The target is the bacterial ATP synthase epsilon chain.

Target sequence: MKKTLYLNVVDTHHEIFHGEITEVTVSGEMGGFTVFLGHAPLLSSLKPGEMHYSTISGEQESLFVSGGIVEVQPNLVTVLADTIIRTEELDAEAAKASMDHAKEKLKTAIVGSKAYEEMQREMEIMKALINLSKTTNRLRIRRY

Starting binder: MIEKFKKFLKEIEDRGYIEILSIEELSDDELKVTYRTRFNGKDKVNTQTFDLSEPGFVFPIYQ

Predicted structure:
């Protein structure tokens, strides 16, 4: 019997995707890595960044993931994400506004407090979102 | 290698992604972990053995 790789993508409230895939690539804390069928067990946190997968039918999807974990089993990958946004729906201007807001709050936050750490995390998320938005636009639109 | 992986497990537990229920060191490079993930109000308990000597095993090694 031929074994296949199954992917579950969930956020805190919903199942975003489940189905058979050929590979999934995520932004781990150590950098991007790709999971294929038969990958050894792995548990890793996710950095804010792109997630990409190909279904067995050949359809490709790209998502922005704000954070979470990836759980790898030999035939199953589960992505437990904080927030997921389709890459074509990214809004770099809104992200810049949010990042500037977080910068202002950091000026008054006590270093080491939960509020300080949360604002730093928000800035990291917004920076990654802005960067992915620029890359996605270049790939779609750039001609030369 | 085990100590770095345990530190990573503690970090993701502190951030609320998982709850570590038990850790059993099977060897210098092999760790059996039982942990809970909570999603959409449901808990799932998983037990996996991680071989940290495996080529291609990747986890955060940072401060």
């Amino acid at each position: 019997m031929k074994k296949t790789l199954y992917l579950n993508v969930v956020d805190t409230h919903h199942e975003i995707f489940h189905g058979e895939i050929t590979e999934v690539t995520v932004s781990g804390e150590m950098g991007g890595f790709t999971v294929f069928l038969g990958h050894a067990p792995l548990l890793s946190s996710l950095k804010p960044g792109e997630m990409h997968y190909s279904t067995i039918s050949g359809e490709q999807e790209s998502l922005f993931v704000s954070g979470g974990i990836v759980e790898v089993q030999p035939n199953l990958v589960t992505v437990l994400a904080d927030t997921i946004i389709r890459t074509e729906e990214l809004d770099a201007e809104a992200a810049k506004a949010s990042m500037d807001h977080a910068k202002e709050k950091l000026k008054t936050a006590i270093v080491g407090s939960k509020a300080y750490e949360e604002m730093q995390r928000e800035m990291e998320i917004m920076k990654a979102l802005i960067n992915l938005s620029k890359t996605t636009n270049r790939l779609r639109i750039r001609r030369y | 290698m085990i100590e770095k992986f345990k530190k990573f497990l503690k970090e993701i537990e502190d951030r609320g992604y998982i709850e570590i229920l038990s850790i059993e060191e099977l060897s210098d490079d092999e760790l059996k972990v039982t942990y809970r993930t909570r999603f959409n109000g449901k808990d799932k308990v998983n037990t996996q053995t991680f071989d940290l000597s495996e080529p291609g095993f990747v986890f955060p090694i940072y401060q």

All structures and outcomes here were predicted rather than measured, and real binding may differ.

## Trial 1: F39Q+I61M

The binder's F39, on strand 2, became glutamine, and I61, on helix 2, became methionine. Neither had assignable contacts, since the starting binder could not be placed reliably. In the prediction, F39Q+I61M appeared to boost binding, and it became the parent sequence. Q39 lay against target V10, while M61 grazed target M30. Either substitution could have helped settle the pose.

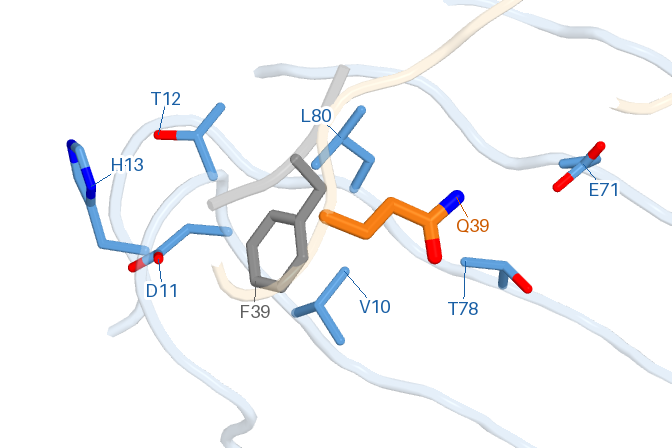
F39Q near target V10, E71 and L80, with the old side chain gray, the new one orange and target residues blue. Each close-up shows one of several predicted models, with close polar atoms joined by dashes; only those that persist from model to model count as bonds in the text.

## Trial 2: D14K

D14K reversed the charge of a helix 1 residue with no persistent target contact. The result was a large loss of predicted binding relative to the parent sequence. The variant had no dependable pose, which direct contacts did not explain.

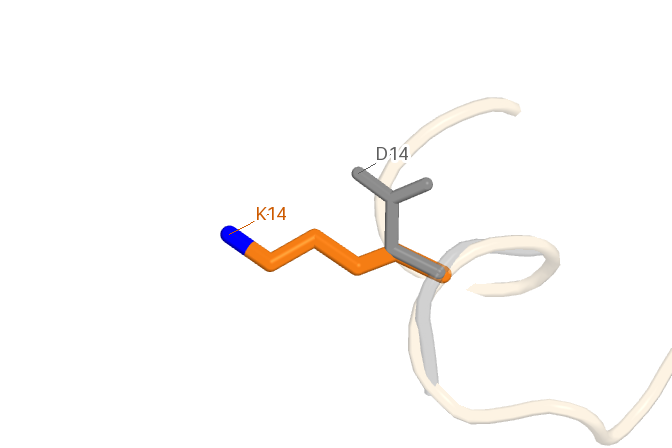
D14K overlaid on the earlier pose, with no target residue near enough to draw.

## Trial 3: P60A

Alanine replaced P60, a helix 2 residue resting on target S44. P60A was roughly neutral for modelled binding and was not kept. A60 touched target L42 instead, so one small contact may have made up for another.

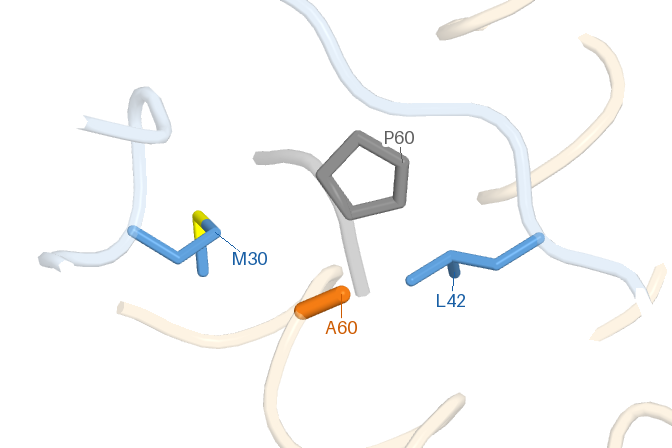
P60A near target M30 and L42, with the old binder overlaid on the new pose.

## Trial 4: R38A

R38A shortened a strand 2 arginine that only brushed target D11, T12 and L80. The variant was expected to bind far less strongly, and its placement became uncertain. Such light contacts hardly accounted for that, though attraction to the acidic target D11 may have mattered.

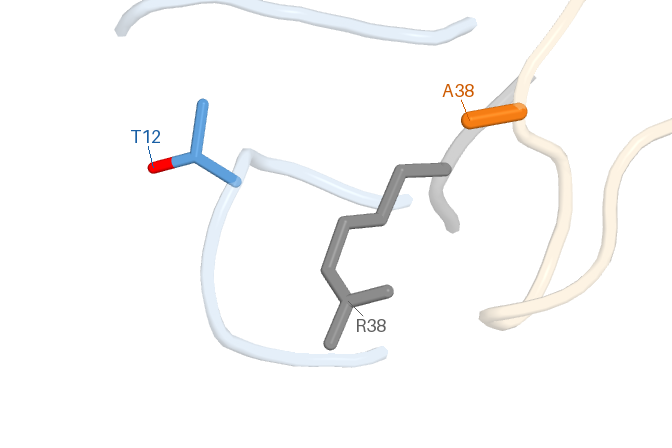
R38A beside target T12.

## Trial 5: F5I+P60F

Isoleucine replaced F5, which grazed target L43 from helix 1, and phenylalanine replaced P60, which touched target S44. Computed binding moved downward from the parent sequence. I5 made no lasting contact, while F60 met target F33 and L42 and binder Q39 reached target L80. Binder Q48 and E54 lost target Q73 and A40, respectively. The losses perhaps outweighed the gains, but neither substitution could be singled out.

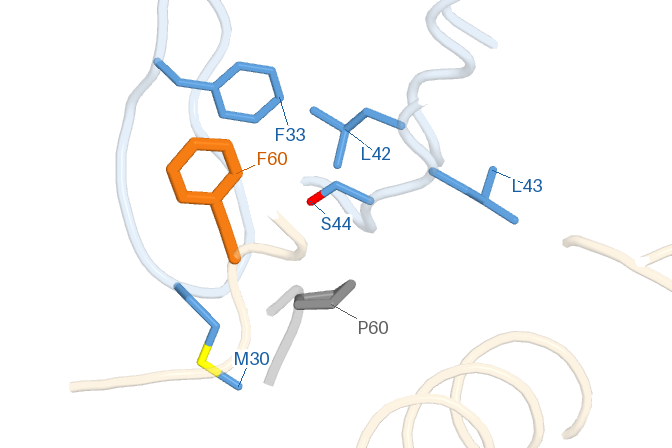
P60F among target M30, F33, L42, L43 and S44.

## Trial 6: F8W

F8W enlarged a helix 1 ring that sat against target L43 and S44. In the model, it appeared to compromise binding severely. No reliable pose remained, possibly because the indole was too bulky to fit against that strand.

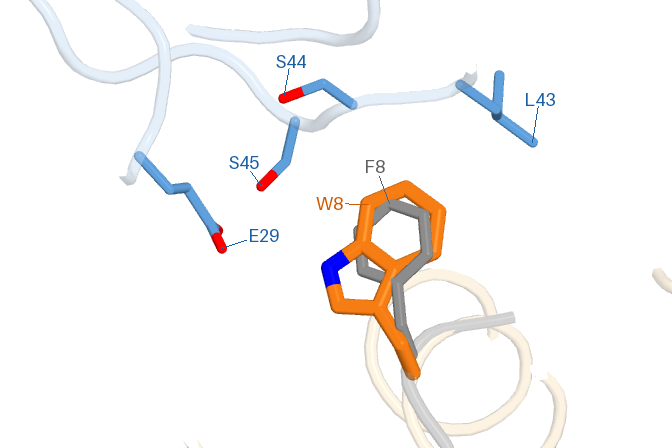
F8W with target E29, L43, S44 and S45.

## Trial 7: Y17N

Asparagine replaced the binder's loop residue Y17, which lay against target G68, I69 and D82 and hydrogen-bonded to D82 and the G68 backbone. Predicted binding fell far short of the parent sequence, and the complex became ill defined. Asparagine can hydrogen-bond too, but it probably lacked the reach and packing surface of tyrosine.

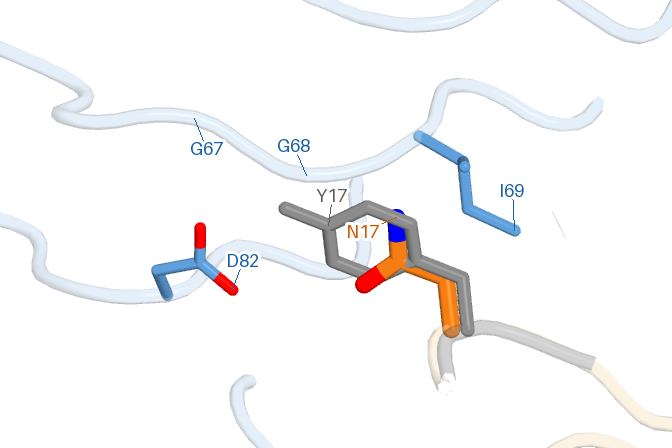
Y17N overlaid on the earlier pose, beside target G67, G68, I69 and D82.

## Trial 8: N46Y+V58I

This pair enlarged N46, which hydrogen-bonded to target E71 from strand 3, and V58, which touched target M30 from helix 2. It was highly unfavorable for computed binding, leaving no trustworthy pose. A lost hydrogen bond or crowding at either site could have been responsible.

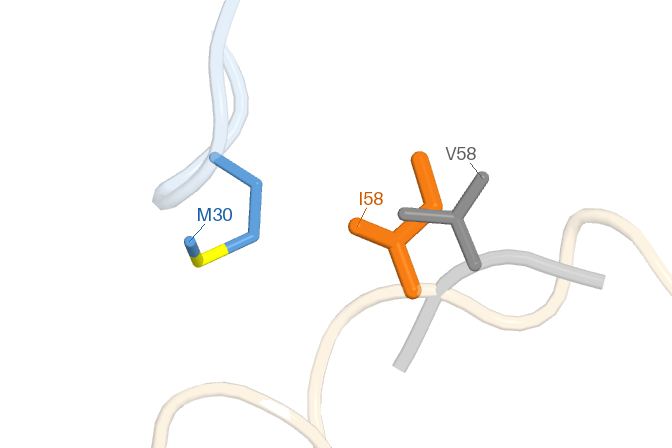
V58I beside target M30.

## Trial 9: F8I+Q39H

Isoleucine replaced binder F8 against target L43 and S44, and histidine replaced binder Q39 against target V10. The variant was predicted to bind much less strongly and could not be positioned with confidence. Losing either the flat ring or the flexible amide may have spoiled the fit.

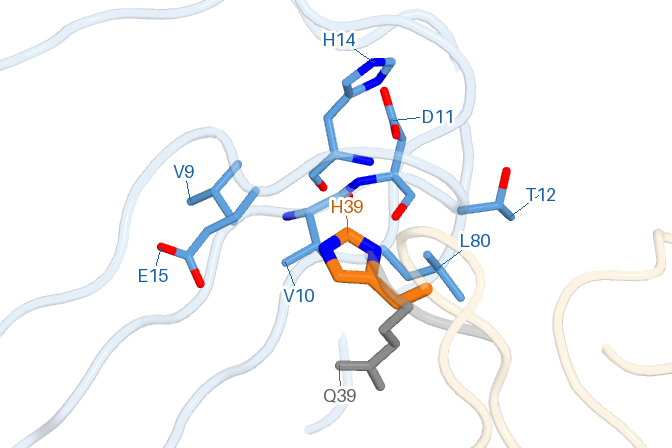
Q39H overlaid on the earlier pose, near target V10, D11, T12 and L80.

## Trial 10: F50S

F50S put a small polar residue on strand 3, where the ring had covered target P41, L42 and L43. Modelled binding dropped below that of the parent sequence. S50 had no steady partner, and binder N46, Q48 and E54 lost target E71, Q73 and A40, respectively, although Q39 gained target L80. The ring had probably both buried a hydrophobic patch and steadied its neighbors.

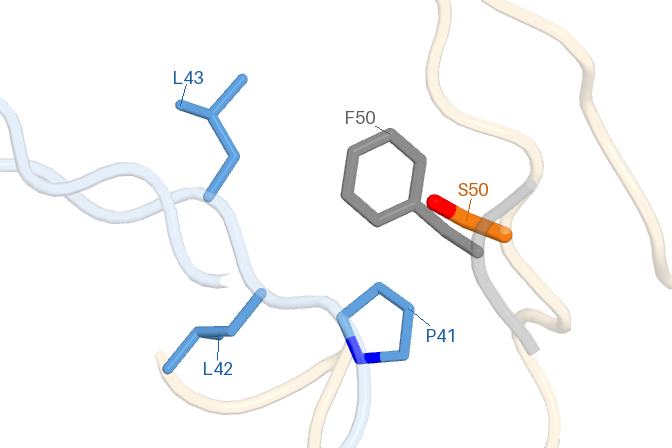
F50S facing target P41, L42 and L43.

## Trial 11: F5Y

F5Y added a hydroxyl to the helix 1 ring that skimmed target L43. It appeared to improve predicted binding and was carried forward. Y5 hydrogen-bonded to the target L43 backbone. Along the binder helix, L9 took over from F8 on target L43, and I12 traded target I69 for S44 and S45. The hydroxyl likely satisfied an exposed backbone group and helped seat the helix.

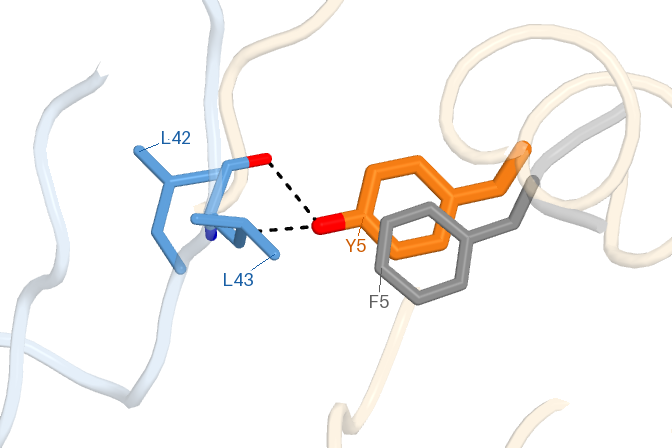
F5Y beside target L42 and L43.

## Trial 12: Q63N

Q63N shortened the binder's C-terminal residue, which had no stable target contact. The result was a computed gain in binding, making this the new parent sequence. N63 found no regular partner either, and binder I12 lost target S44 and S45, so the contacts left the gain unexplained.

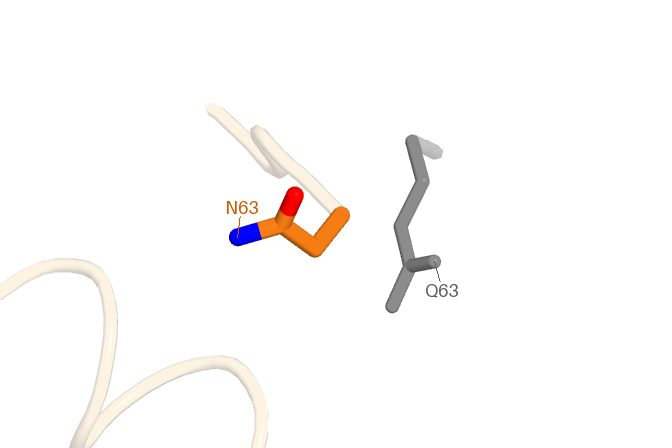
Q63N with the old binder overlaid on the new pose and no target residue close enough to draw.

## Trial 13: Q48E

Glutamate replaced Q48, which leaned on target Q73 from strand 3. Q48E was unfavorable for predicted binding, even though E48 hydrogen-bonded to target Q73 and touched target P41. The cost of partly burying a charge may have exceeded what those contacts returned.

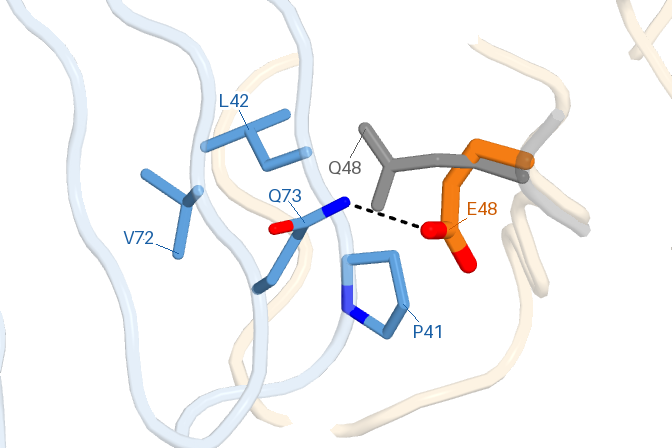
Q48E with target P41, L42, V72 and Q73.

## Trial 14: I18D

I18D put an acid in a binder loop, where isoleucine had nestled against target L43. The variant was expected to bind far more weakly, and no convincing pose emerged. A carboxylate was presumably a poor partner for the nonpolar leucine.

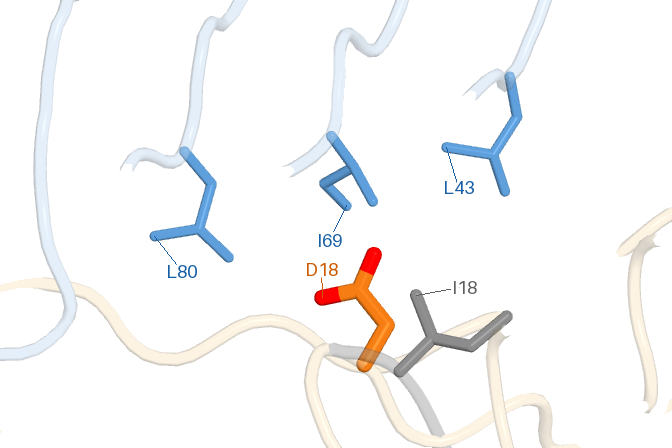
I18D overlaid on the earlier pose, near target L43, I69 and L80.

## Trial 15: I18Y+R38K

Tyrosine replaced binder I18 on target L43, and lysine replaced binder R38, which lightly touched target D11, T12 and L80. Modelled binding moved sharply downward, and the pose became unreliable. Tyrosine may have been too large, or arginine may have offered more than its charge; the trial could not separate these.

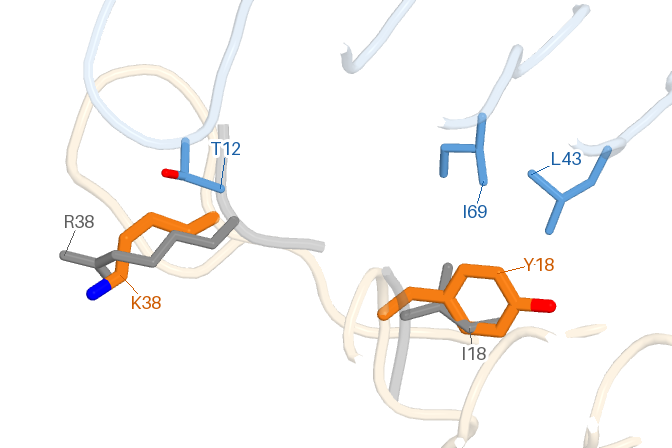
I18Y+R38K overlaid on the earlier pose, with target T12, L43 and I69.

## Trial 16: N46R+P60A

Arginine replaced binder N46, the hydrogen-bond partner of target E71, and alanine replaced binder P60, which by now rested on target E29 and M30. The pair appeared to boost predicted binding and entered the parent sequence. R46 formed a salt bridge with target E71, and A60 settled on target F33 and L42. Binder F8 exchanged target S45 for E29 and M30, I12 regained target S44, and Q48 lost target Q73. The charge pairing was a plausible cause, since P60A alone had been neutral, but that test used an earlier parent sequence and N46R was never tried alone.

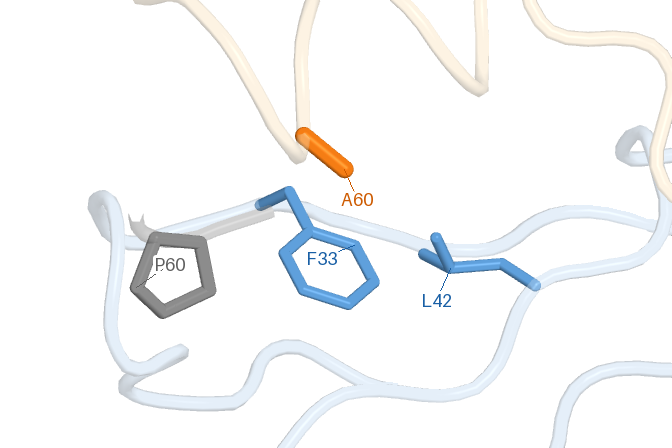
P60A near target F33 and L42, with the old binder overlaid on the new pose.

## Trial 17: Y35Q+F50G

This pair removed two binder rings. Y35, on strand 2, had contacted target L43 and hydrogen-bonded to target E71, while F50 had covered target P41, L42 and L43. The outcome was a large predicted loss of binding, with no credible pose. Both substitutions probably stripped packing from around target L43, and glycine may also have loosened strand 3, though their shares were unknown.

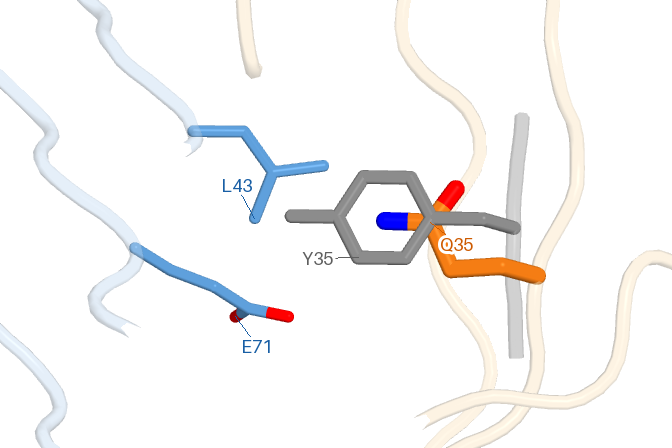
Y35Q beside target L43 and E71.

## The final design

The best design came from trial 16 and carried F5Y+F39Q+N46R+P60A+I61M+Q63N. It was predicted to bind far better than the start, with a confidently modelled interface.

Final sequence: MIEKYKKFLKEIEDRGYIEILSIEELSDDELKVTYRTRQNGKDKVRTQTFDLSEPGFVFAMYN

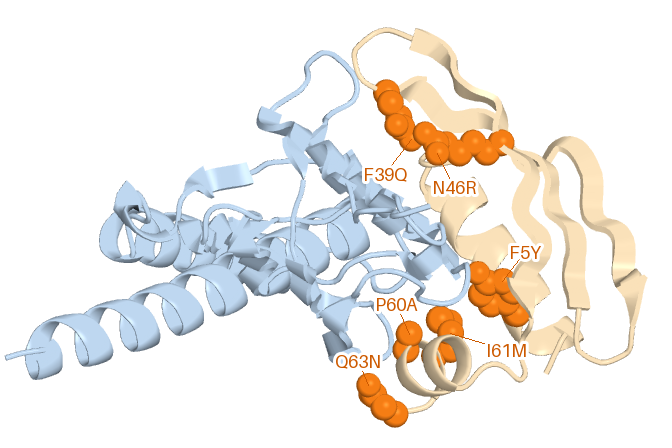
The final complex, with the target pale blue, the binder pale orange and side chains that differ from the start as orange spheres.

## What this target wants

The predictions favored aromatic and aliphatic cover over target P41 to S45, supplied by binder F8, L9, I12, Y35 and F50. On helix 2, F57, F59, A60 and M61 extended that nonpolar surface across target F33 and L42. Tyrosine suited sites where its hydroxyl had a partner: binder Y5 with the target L43 backbone, and binder Y17 with target G68 and D82.

Around target E71, the predictions favored hydrogen-bond donors and a positive charge, provided by binder Y35, Q39 and R46. Binder R15 paired with target E29, though close to the like charge of target R121. The binder's N40 and G41 made backbone hydrogen bonds to the target loop at D11 and T12, and N63 ultimately reached the target G32 backbone.

On the binder, the predictions argued against swapping the rings at 17 or 50 for small polar residues, enlarging F8 to tryptophan, or placing an acid at 18 or 48. They also favored keeping D14 and R38, where single substitutions were very costly despite little or no direct contact.